Student: The target is a CinA C-terminal domain-containing protein from Flavobacteriales.

Target sequence: MIKTIFDLLNSKKLTISVAESITGGALSNQLMSLAGSSSFFKGSVVTYSDESKIEILKIEKEKIRKHSAVSQQISALMASNVKNLFKSDIGFSTTGNAGPGLNDEKSKLGELYISFYYEGETNTKFFKLGSDRESNINKAVRVSLDFILQNLNE

Starting minibinder: GEEEKRKALKKVVKEMKDLADEIEELLENGDVGADGLLEELEAREDNLTGAFYYIAILTKGSTKKLKKKFIKEQDRVEDLIDEVIEARQ

Tutor: Every structure and binding outcome here is predicted rather than measured.

Student: How does the binder's Y53L variant stack up against the start, our first template?

Tutor: Behind it, in predicted binding. Y53, on binder helix 2, rests against target L149, Q150 and N153, while the leucine variant cannot be placed reliably. Leucine may be too small to replace the ring.

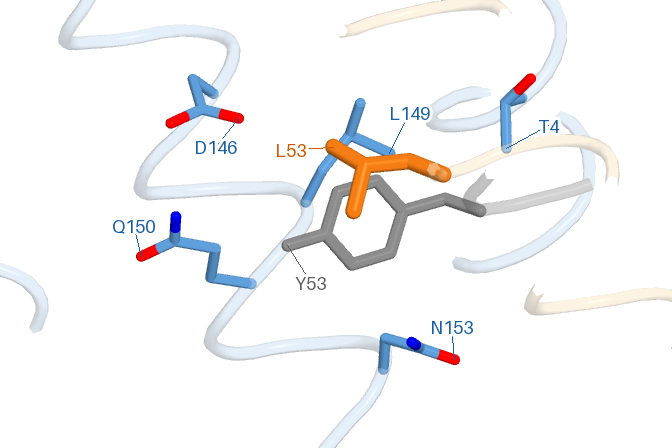
Y53L near target L149, Q150 and N153, with the old side chain gray, the new one orange and target residues blue. The close-ups each come from a single predicted structure, whose polar contacts are dashed; the text goes by what most predictions agree on, which may be fewer bonds.

Student: Should I worry that K67L with Q74S might wreck binding?

Tutor: Yes, binding is predicted to worsen. On binder helix 3, K67 hydrogen-bonds to target N153, and Q74 to target D146 and Q150. The variant has no dependable docking. Losing those bonds may matter, but neither mutation can be blamed alone.

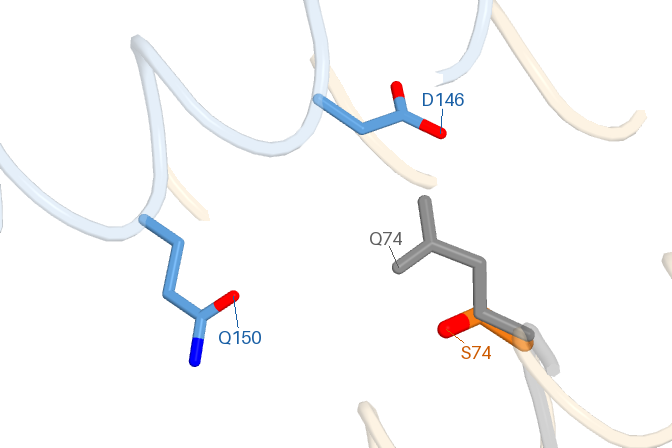
Q74S beside target D146 and Q150.

Student: Is A56F likely to gain or lose affinity?

Tutor: It is expected to lose affinity. A56, on binder helix 2, only grazes target N153, and with phenylalanine the binding mode becomes uncertain. Perhaps there is no room for a ring.

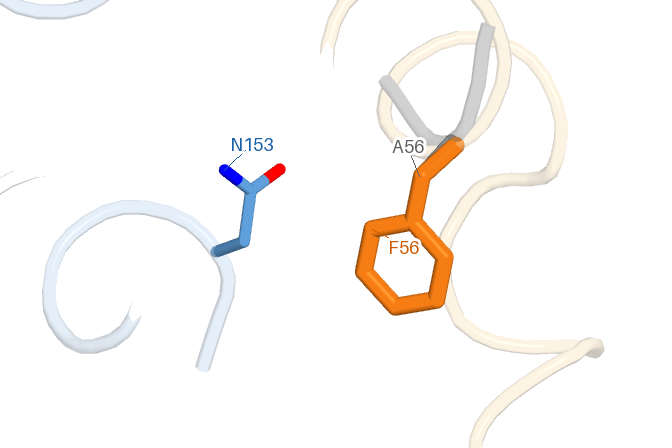
A56F beside target N153.

Student: Does D46I with G50Y leave binding unchanged?

Tutor: No, predicted binding goes down. On binder helix 2, D46 lies against target M1 and near the like-charged target D146, while G50 brushes target M1 and T4. No convincing complex emerges. Tyrosine might crowd the space glycine leaves, though the two effects cannot be separated.

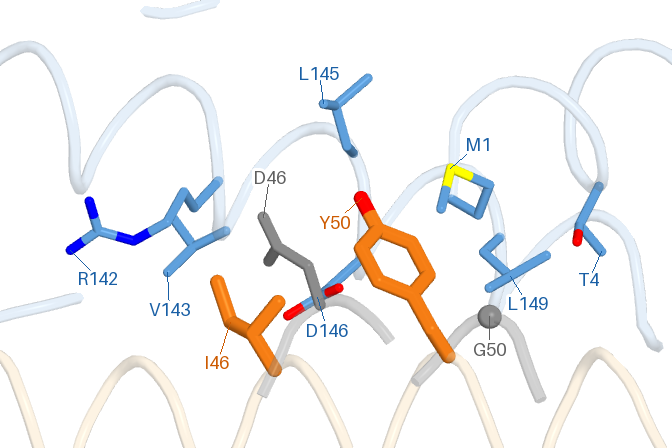
G50Y and D46I near target M1, T4, R142 and D146.

Student: How does I71L compare with the template?

Tutor: It falls behind in modelled binding. I71, on binder helix 3, sits against target Q150, and the leucine variant's placement is unclear. The two side chains are equal in size, so their branching may matter.

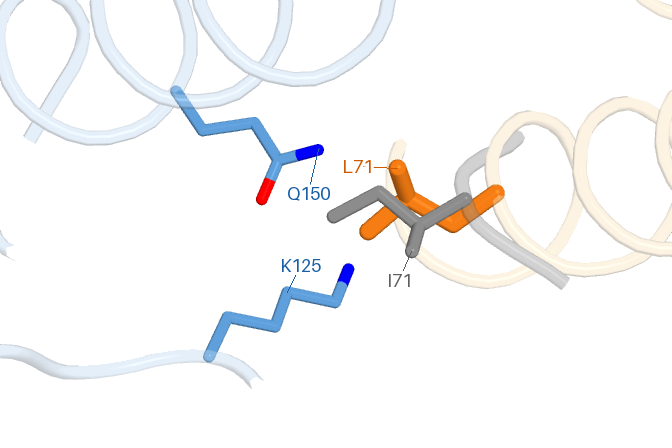
I71L near target K125 and Q150.

Student: I'm worried G50M with I57L might hurt binding. Should I be?

Tutor: Yes, weaker binding is predicted. In the template, G50 skims target M1 and T4, and I57, also on helix 2, meets target L8. The variant's contacts are unresolved. Both variants that enlarge position 50 lose ground, suggesting crowding, but each carries a second mutation.

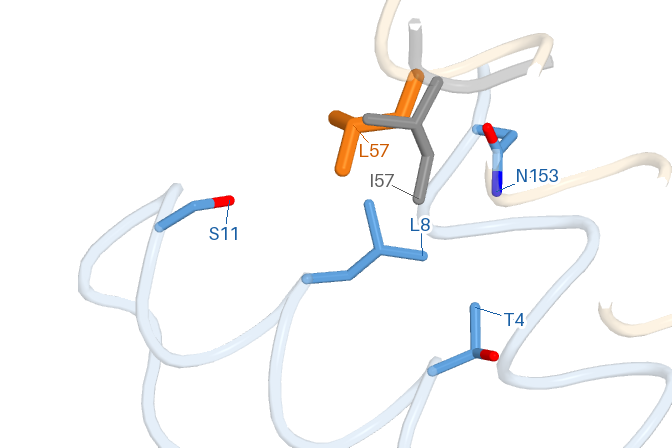
I57L near target T4, L8, S11 and N153.

Student: Would D46T gain or lose affinity?

Tutor: Likely neither; predicted affinity holds, and the template stays. Threonine keeps the contact with target M1 and removes a negative charge near target D146, so that repulsion seems to cost little.

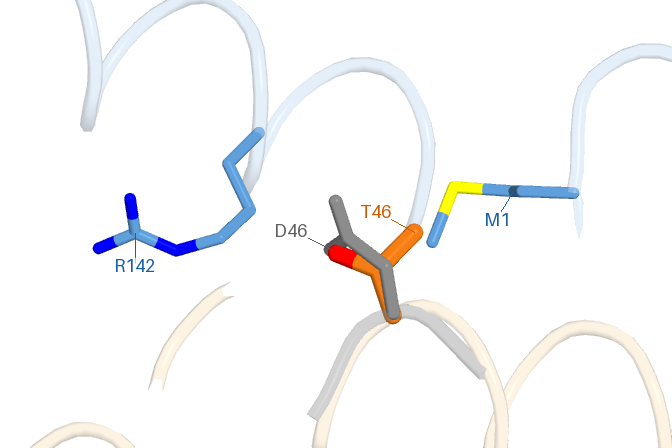
D46T beside target M1 and R142.

Student: Does I57F leave binding as it is?

Tutor: No, predicted binding rises sharply, and this becomes the template. Where isoleucine meets only target L8, phenylalanine also reaches S11 and K12, and its backbone hydrogen-bonds to target N153. The broader ring probably covers this patch better. Elsewhere, binder Y54 settles against target T4 and D7, and binder D46 bonds to the backbone of target M1, though binder K67 loses its bond to the backbone of target N153.

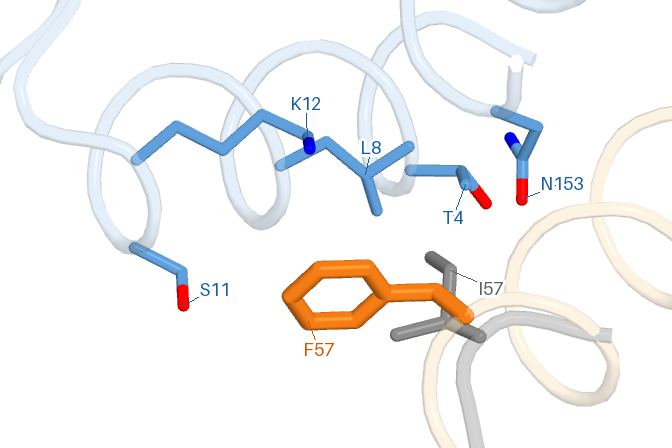
I57F with target L8, S11, K12 and N153.

Student: How does Q74T stack up against this template?

Tutor: Ahead of it in predicted binding, so it is kept. Glutamine hydrogen-bonds to target D146, which threonine hardly reaches. However, binder I71 and E78 gain contact with target Q150 and V143 respectively, and binder D75 gains a salt bridge to target K125, while Y54's new contacts disappear. The shorter side chain may let helix 3 seat better.

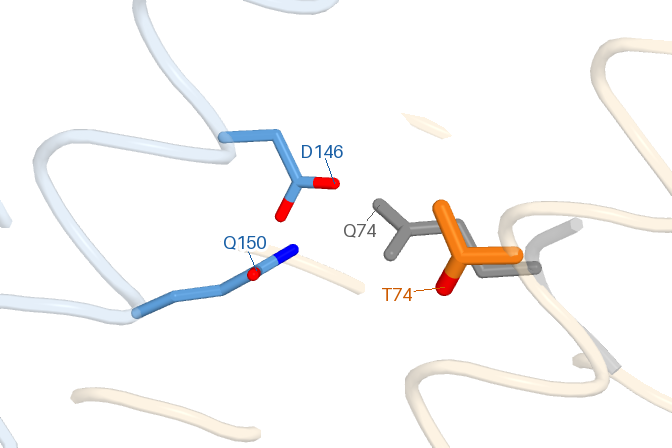
Q74T beside target D146 and Q150.

Student: Should I be concerned about Y53I?

Tutor: Yes, binding is predicted to be far worse. Tyrosine spans target L149, Q150 and N153, whereas isoleucine leaves no trustworthy arrangement. Both aliphatic replacements fare poorly, suggesting this surface suits a long, flat ring.

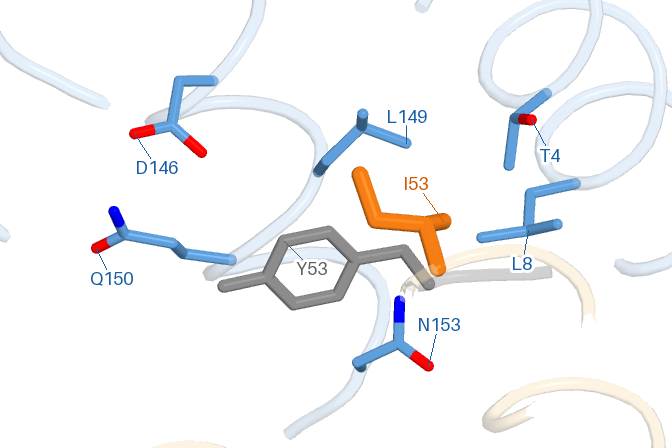
Y53I laid onto the earlier design's pose, near target L149, Q150 and N153.

Student: Is G1M with T74N likely to gain or lose affinity?

Tutor: A loss is predicted. Binder position 1 makes no lasting target contact either way. Asparagine restores the hydrogen bond to target D146, and binder Y54 regains its contacts, but binder E78 leaves target V143. Position 74 is the likelier cause, though it is not isolated. An added hydrogen bond evidently guarantees nothing.

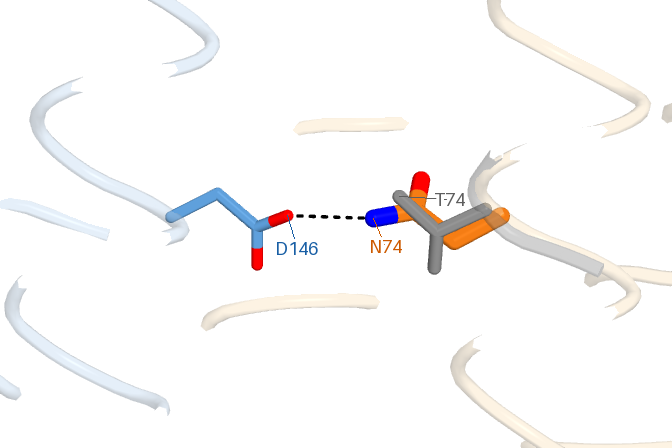
T74N beside target D146.

Student: Does E86D leave binding unchanged?

Tutor: Yes, essentially unchanged in the prediction, so the template stays. E86, late in binder helix 3, hydrogen-bonds to target S131 and its backbone, while the shorter aspartate only brushes it. Those bonds appear to add little.

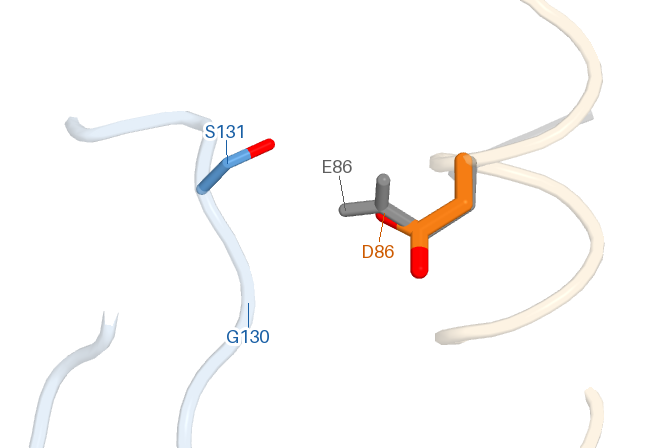
E86D near target G130 and S131.

Student: Where does D82A stand against the template?

Tutor: Roughly level in computed binding, and it is not kept. D82, on binder helix 3, leans on target K139 and forms a salt bridge with it; alanine does neither. Competition from water may make that bridge worth little.

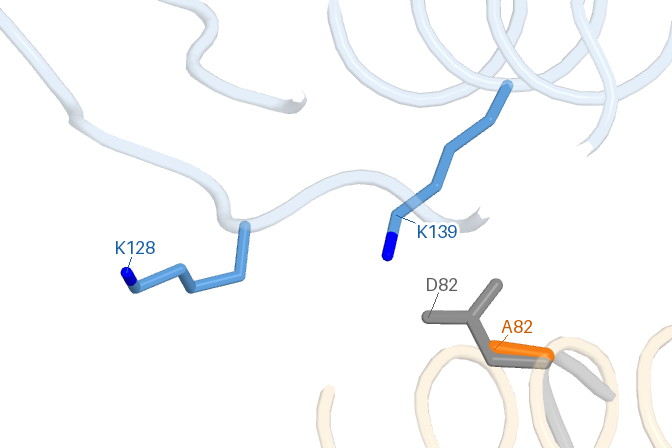
D82A near target K128 and K139.

Student: Should I worry about T49I with E78T?

Tutor: No, the pair is predicted to enhance binding, and both enter the template. On binder helix 2, isoleucine keeps threonine's contact with target M1 and adds target D146. On helix 3, T78 gives up glutamate's salt bridge to target R142 and only grazes target K139 and V143. Target R142 also trades its bridge with binder E42 for one with binder D46. Better packing or rearranged charges could explain the gain; neither mutation earns the credit alone.

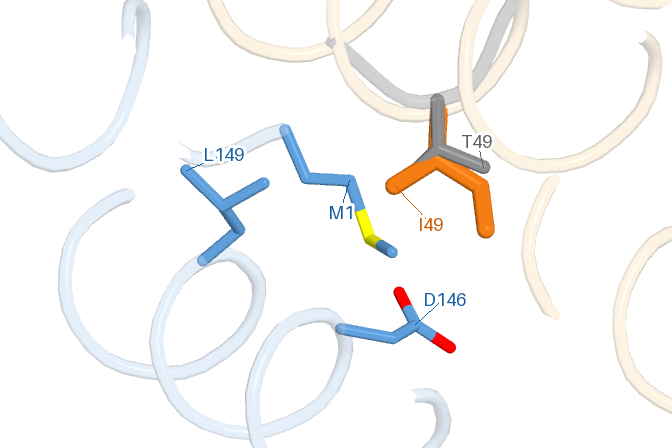
T49I with target M1, D146 and L149.

Student: Would Q89W gain or lose affinity?

Tutor: Probably neither; modelled affinity holds, and the template stays. At the binder's tail, glutamine skims target S131 and D132, while tryptophan lies against both. The contacts do not explain why this brings no gain.

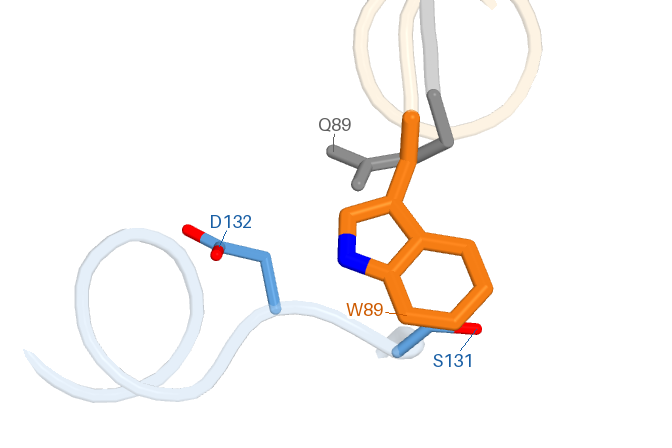
Q89W beside target S131 and D132.

Student: Which design is best overall?

Tutor: The one carrying T49I, I57F, Q74T and E78T, which is predicted to bind far better than the start.

Its sequence: GEEEKRKALKKVVKEMKDLADEIEELLENGDVGADGLLEELEAREDNLIGAFYYIAFLTKGSTKKLKKKFIKETDRVTDLIDEVIEARQ

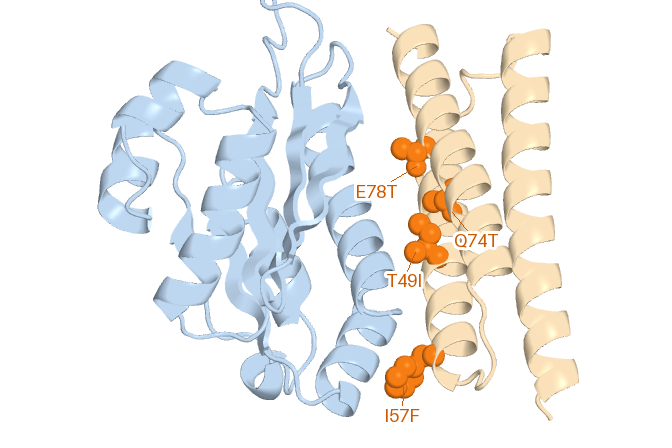
The final complex, with the target pale blue, the binder pale orange and side chains that differ from the start as orange spheres.

Student: What does this target want from a binder?

Tutor: The predictions favor two aromatics on binder helix 2: Y53 against target L149, Q150 and N153, and F57 against target L8, S11 and K12. They also favor isoleucine at binder position 71 against target Q150, a compact threonine at 74, and I49 paired with T78. Around these, binder E45 and D46 pair with target R142, binder D75 with target K125, and binder K67 with target E154, though the individual value of those bridges is untested.

Binder positions 82, 86 and 89 tolerate the mutations tried. The predictions argue against aliphatic replacements at 53, leucine at 71, a bulky ring at 56 and, less certainly, large side chains at 50 or asparagine at 74.